# A minibinder against a putative phage head-tail adaptor

The starting design was a 72-residue minibinder that lay along the strands of its target, a putative phage head-tail adaptor from Clostridium. All structures and effects described here came from computational prediction of the interface, not from measurement.

Target: MDNLSRRLKNKIEVWGMTQCKNELGEVDYEEGKIKYIWAEIKCVTGSVKATTGDIIQVDMKYKFTIRSNSLKELRNDMFFKYKGQKYSIDYSIPNFKYKDSIEIYCTLEDVK

Starting design: GYRPLPPAEGILREDDEGYYLIATVDGREHRFRNSIPEPRPVDLDRRRVRVHLVRDARGKVRLRKFFFLDDQ

The binder's strand 5 paired with the target through backbone hydrogen bonds, from Arg64, Phe66 and Phe68 to target Val48, Gly46 and Val44. Binder Arg33, in strand 3, and Ser35 bonded to the backbone of target Ile56. The binder's proline-rich loop then continued toward target Tyr62, Tyr82 and Gln85. Each variant was made from the baseline, the best design up to that point, and compared with it.

## Strand 5, the tail and the long loop

The first variant combined F66S and Q72V. Besides its backbone bond, Phe66 had packed against target Gly46 and Val58, while Gln72, at the end of the tail, had touched target Lys42 and Cys43 and bonded to the latter's backbone. Predicted affinity decreased sharply, and no reliable pose emerged. Serine lacks the ring and valine the hydrogen-bonding amide, so either loss could have mattered.

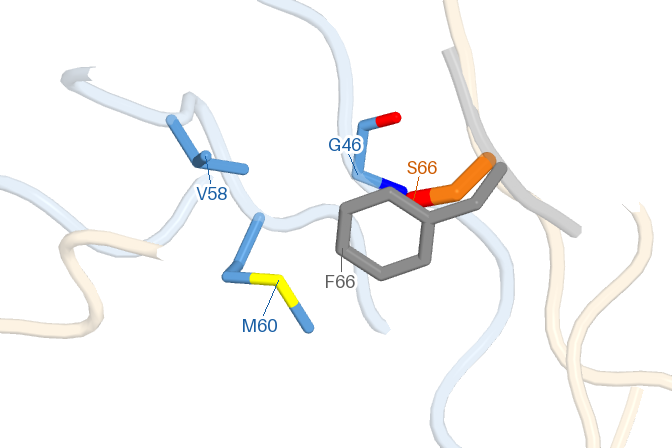
F66S overlaid near target Gly46, Val58 and Met60, with the old side chain gray, the new one orange and target residues blue. These views use one predicted model apiece and draw its polar contacts as dashes; the text goes by what most predictions agree on, which may be fewer bonds.

F66L replaced the same ring, this time alongside D71N, at an aspartate with no stable target contact. The predicted effect was strongly negative, again with an uncertain pose. Leucine may have been a poor substitute for a flat ring, although the lost charge at position 71 could also have contributed.

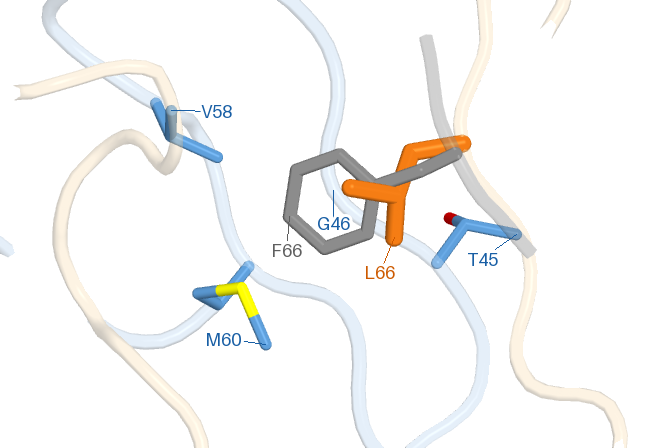
F66L overlaid near target Thr45, Gly46, Val58 and Met60.

R40Q changed a loop arginine that had only grazed target Tyr62 and Lys83. It was predicted to be very harmful. The binder could not be placed with confidence, and the arginine's faint contacts did not explain so large an effect.

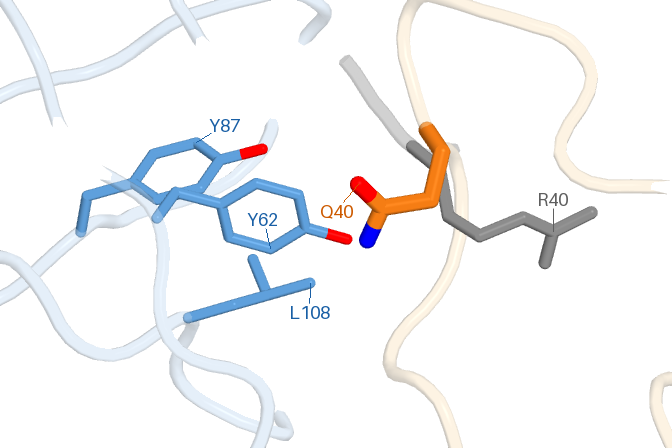
R40Q overlaid near target Tyr62, Tyr87 and Leu108.

Next came S35A with F67E. Ser35 had bonded to target Ile56 through its backbone, and Phe67 had rested on target Thr45. Predicted binding improved, and this variant became the baseline. Ala35 and Glu67 kept those contacts, while binder Lys65 lost touch with target Ser47. Neither the hydroxyl nor the ring appeared necessary, but the contacts did not reveal which mutation helped.

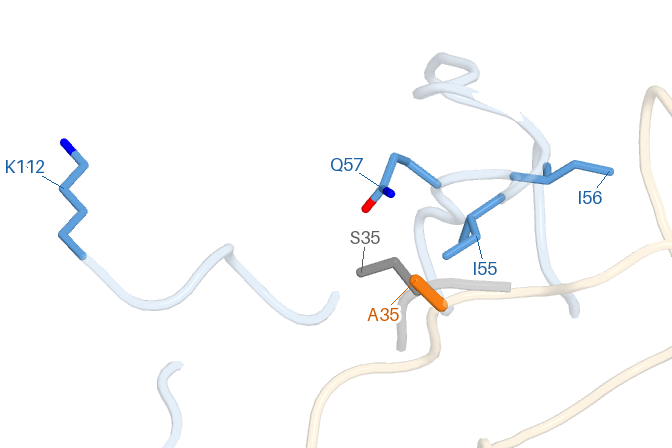
S35A beside target Ile55, Ile56, Gln57 and Lys112.

R40E and Q72W altered the arginine that brushed target Lys83 and the glutamine that held target Lys42 and Cys43. Predicted affinity decreased greatly. The binder adopted another pose, in which neither new residue made lasting contact. The charge reversal or the bulky tryptophan might have disfavored the original arrangement.

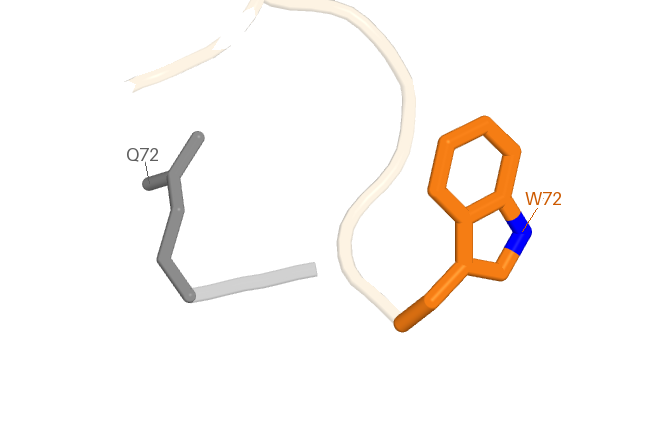
Q72W in an overlay, with no target residue close enough to draw.

Another variant paired R64N, at the backbone bond to target Val48, with Q72Y, at the tail's contact with target Lys42 and Cys43. Predicted binding was reduced. Asn64 kept its bond and Lys65 regained target Ser47, but Tyr72 merely skimmed Lys42. Losing the bond to Cys43 was a plausible cause, though it was not isolated.

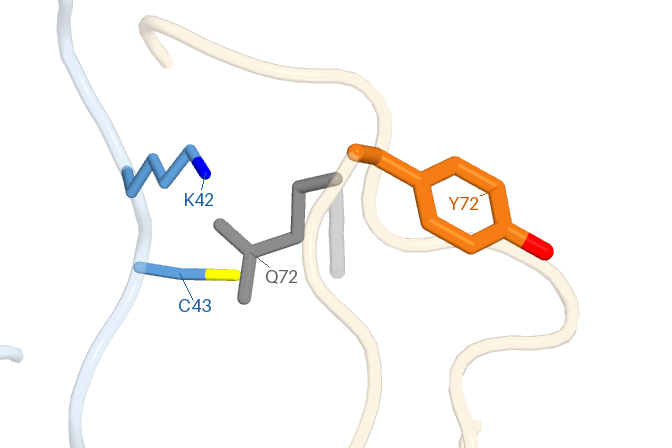
Q72Y beside target Lys42 and Cys43.

## The contacts around target Ile56 and Val58

R33Y and P39T were made together. Arg33 had packed on target Ile55 and paired with Ile56, while Pro39 had leaned on target Lys83 and Gln85. The pair was predicted to be very harmful. Thr39 formed hydrogen bonds to Gln85, but Tyr33 hardly reached Ile56, and binder Phe32, Asn34 and Glu38 lost their contacts with target Ile56, Val58 and Gln85, respectively. The new bonds apparently could not offset the loosening around them.

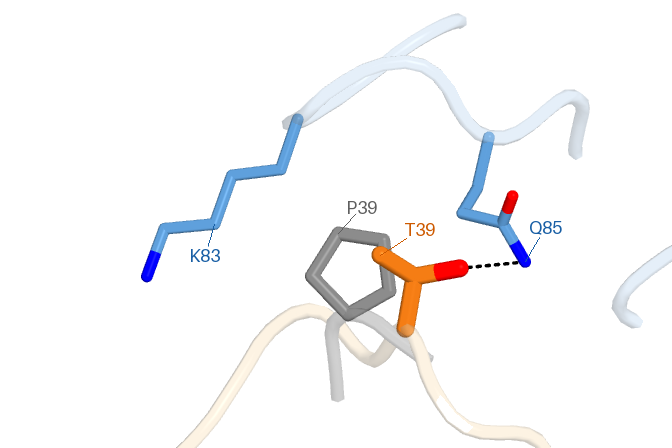
P39T beside target Lys83 and Gln85.

F66L was then tested alone. In this baseline, Phe66 had covered target Gly46, Val58 and Met60. Predicted affinity decreased steeply, leaving no trustworthy pose, and here the cost belonged to one mutation. Glycine has no side chain and leaves room on a strand's surface, which a broad ring probably filled better than a branched leucine.

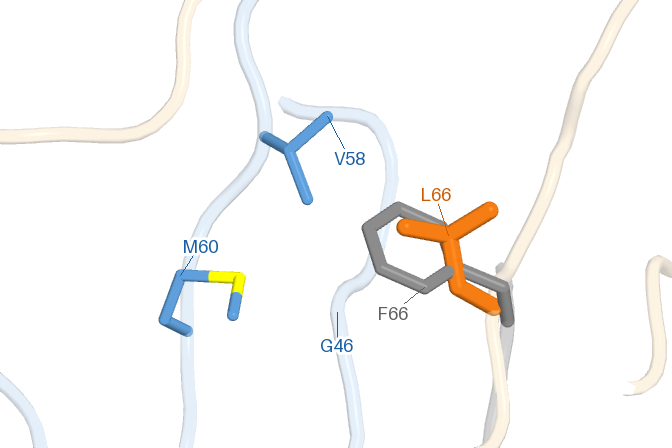
F66L beside target Gly46, Val58 and Met60.

L63P and E67R changed a leucine nestled against target Val48 and Ile56 and a glutamate resting on target Thr45. The predicted effect was severely negative, with no dependable placement of the binder. Proline may have distorted the strand, although the charge reversal at position 67 could not be excluded.

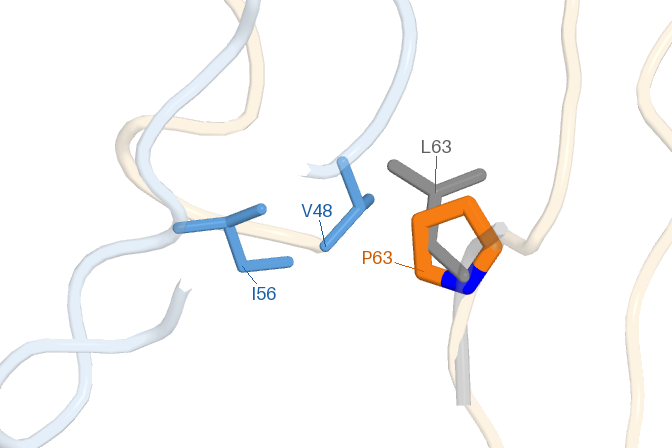
L63P overlaid near target Val48 and Ile56.

## The loop leaving strand 3

R33M and P39D revisited the arginine on target Ile55 and Ile56 and the proline on target Lys83 and Gln85. Predicted binding was reduced. The pose changed, and neither replacement held a consistent contact. Proline restricts the backbone, so its removal may have relaxed a useful loop shape, but R33M could equally have been responsible.

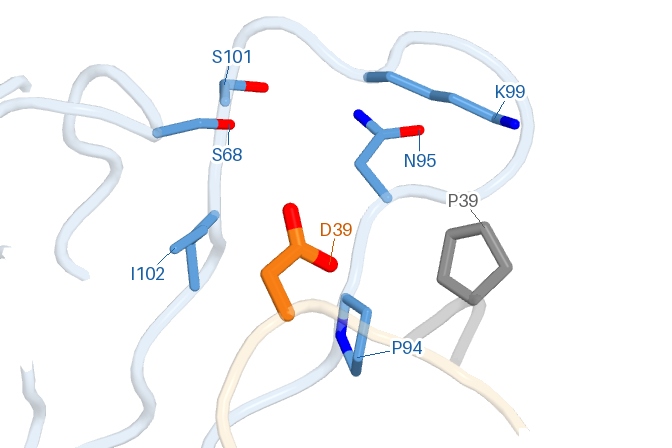
P39D in an overlay with target Ser68, Pro94, Asn95, Lys99, Ser101 and Ile102.

A35D and F66Q affected the backbone link to target Ile56 and the ring over target Gly46, Val58 and Met60. Together they were predicted to be harmful. In a different pose, Asp35 touched target Asp90 and Gln66 hydrogen-bonded to target Asn76. These polar side chains probably suited the original, largely hydrophobic patch poorly.

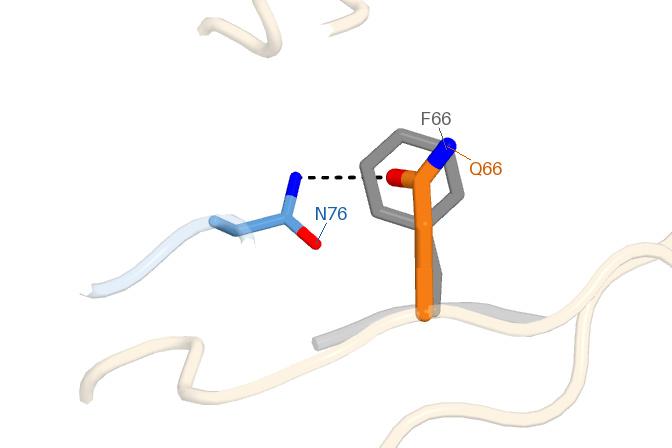
F66Q in an overlay with target Asn76.

A35L came with P37L. Ala35 had bonded to target Ile56, and Pro37 had packed against target Leu108. Predicted affinity decreased. The binder shifted, leaving Leu35 glancing off target Asn76, Asp90 and Tyr91, and Leu37 off target Ser92. Added hydrophobic bulk was not enough, perhaps because it crowded or reshaped the loop.

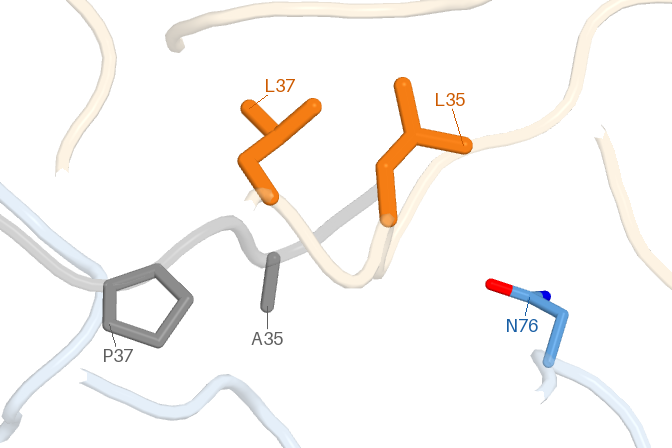
A35L and P37L in an overlay with target Asn76.

N34D and P39V replaced the asparagine on target Val58 and the proline on target Lys83 and Gln85. The predicted effect was negative. The binder settled elsewhere, with Asp34 making a backbone hydrogen bond to target Asn76 and Val39 brushing target Ser92, Ile93 and Pro94. A charge beside Val58 or a more flexible loop could have accounted for the move.

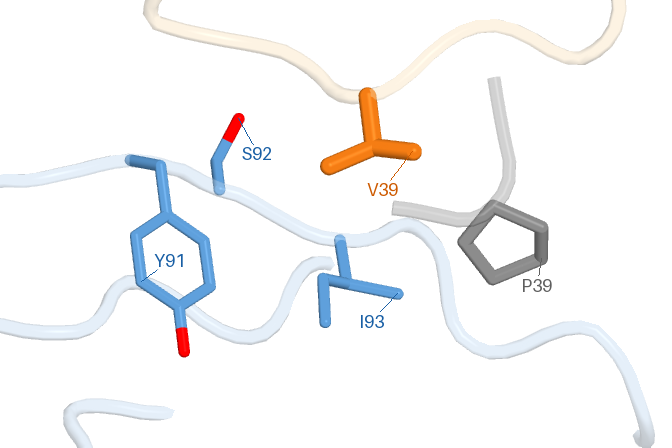
P39V in an overlay with target Tyr91, Ser92 and Ile93.

## The paired backbones and the rim near target Tyr62

R64P altered the residue whose backbone had paired with target Val48. Predicted binding was greatly reduced, and the pose became uncertain. Asparagine had preserved this bond, whereas proline lacks an amide hydrogen and bends the chain, so it probably disrupted the strand pairing.

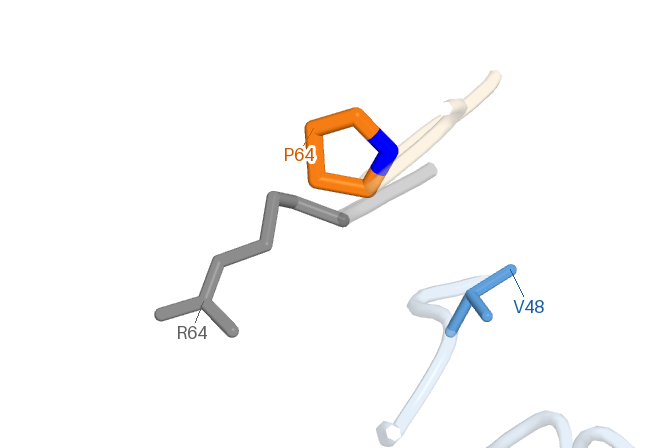
R64P overlaid near target Val48.

R40Q was tried again, now with Ala35 and Glu67 present and Arg40 only lightly touching target Lys83. Predicted affinity increased, making this the new baseline. Gln40 formed a hydrogen bond to target Tyr62, a good partner for a neutral amide, which likely explained the gain. The same mutation had been very harmful in the starting design's prediction, so its effect seemed to depend on the surrounding sequence, in a way the contacts did not clarify.

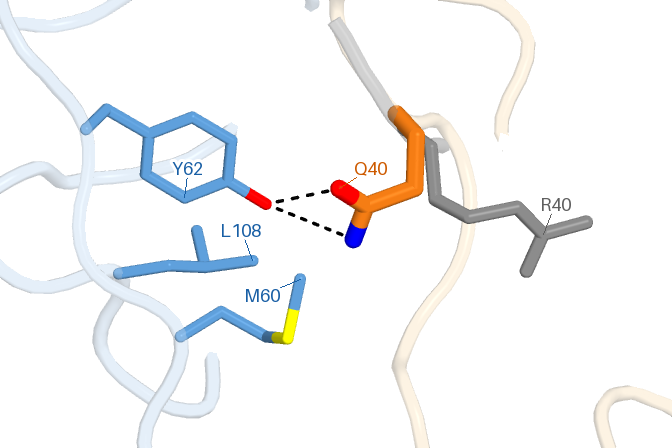
R40Q beside target Met60, Tyr62 and Leu108.

R33L and I36L changed the arginine paired with target Ile56 and the isoleucine packed on target Met60. This combination was predicted to be highly harmful. The binder took another pose, with neither leucine steadily engaged. Arginine's reach or isoleucine's particular branching may have helped seat the loop.

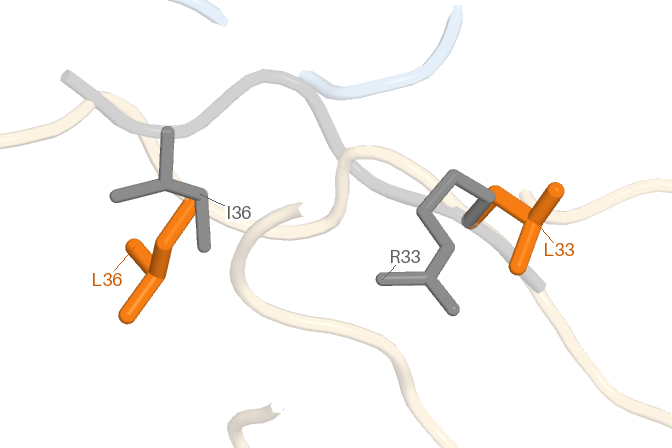
R33L and I36L in an overlay, with no target residue close enough to draw.

## The loop's first residue and strand 4

N34L was combined with R47M. Asn34 had lain against target Val58, while binder Arg47, in strand 4, had made no stable contact. The pair was predicted to be helpful and was carried into the baseline. Leu34 packed on both Ile56 and Val58 of the target, and Met47 stayed unengaged. Matching a hydrophobic side chain to this patch was the likelier explanation, though neither mutation was tested alone.

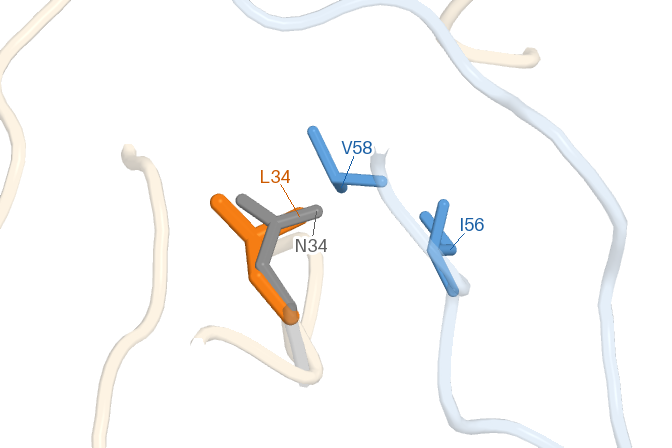
N34L beside target Ile56 and Val58.

H52F changed another strand 4 residue with no persistent target contact. Predicted binding was essentially unchanged, and the baseline was kept. Phe52 also stayed clear of the target, which probably explained the lack of effect.

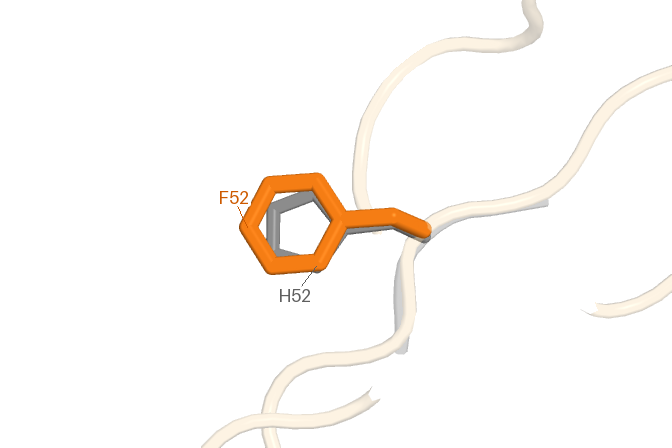
H52F, with no target residue close enough to draw.

## The interface as a whole

The best design carried N34L, S35A, R40Q, R47M and F67E. Its predicted binding was far better than that of the start, and its interface was modelled with confidence.

Final design: GYRPLPPAEGILREDDEGYYLIATVDGREHRFRLAIPEPQPVDLDRMRVRVHLVRDARGKVRLRKFEFLDDQ

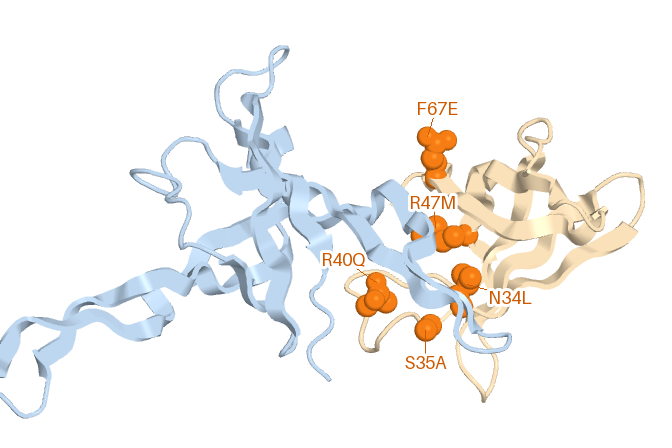
The final complex, with the target pale blue, the binder pale orange and side chains that differ from the start as orange spheres.

The predictions favored a binder that paired its backbone with target Val44, Gly46, Val48 and Ile56 and covered the hydrophobic surface between them. Binder Phe66, over target Gly46, Val58 and Met60, had the clearest support among these side chains. Around it, Phe32, Leu34, Ile36, Leu63 and Phe68 supplied nonpolar packing.

At the margins, the favored design had a small Ala35, prolines at 37, 39 and 41, and glutamines at 40 and 72 bonding to target Tyr62 and Cys43. Position 67 accepted glutamate in place of a ring. The predictions argued against proline in strand 5 and against giving up the ring at 66. More tentatively, since these mutations came only in pairs, they also disfavored bulk or charge at 35 and replacing Arg33, Pro39 or Gln72.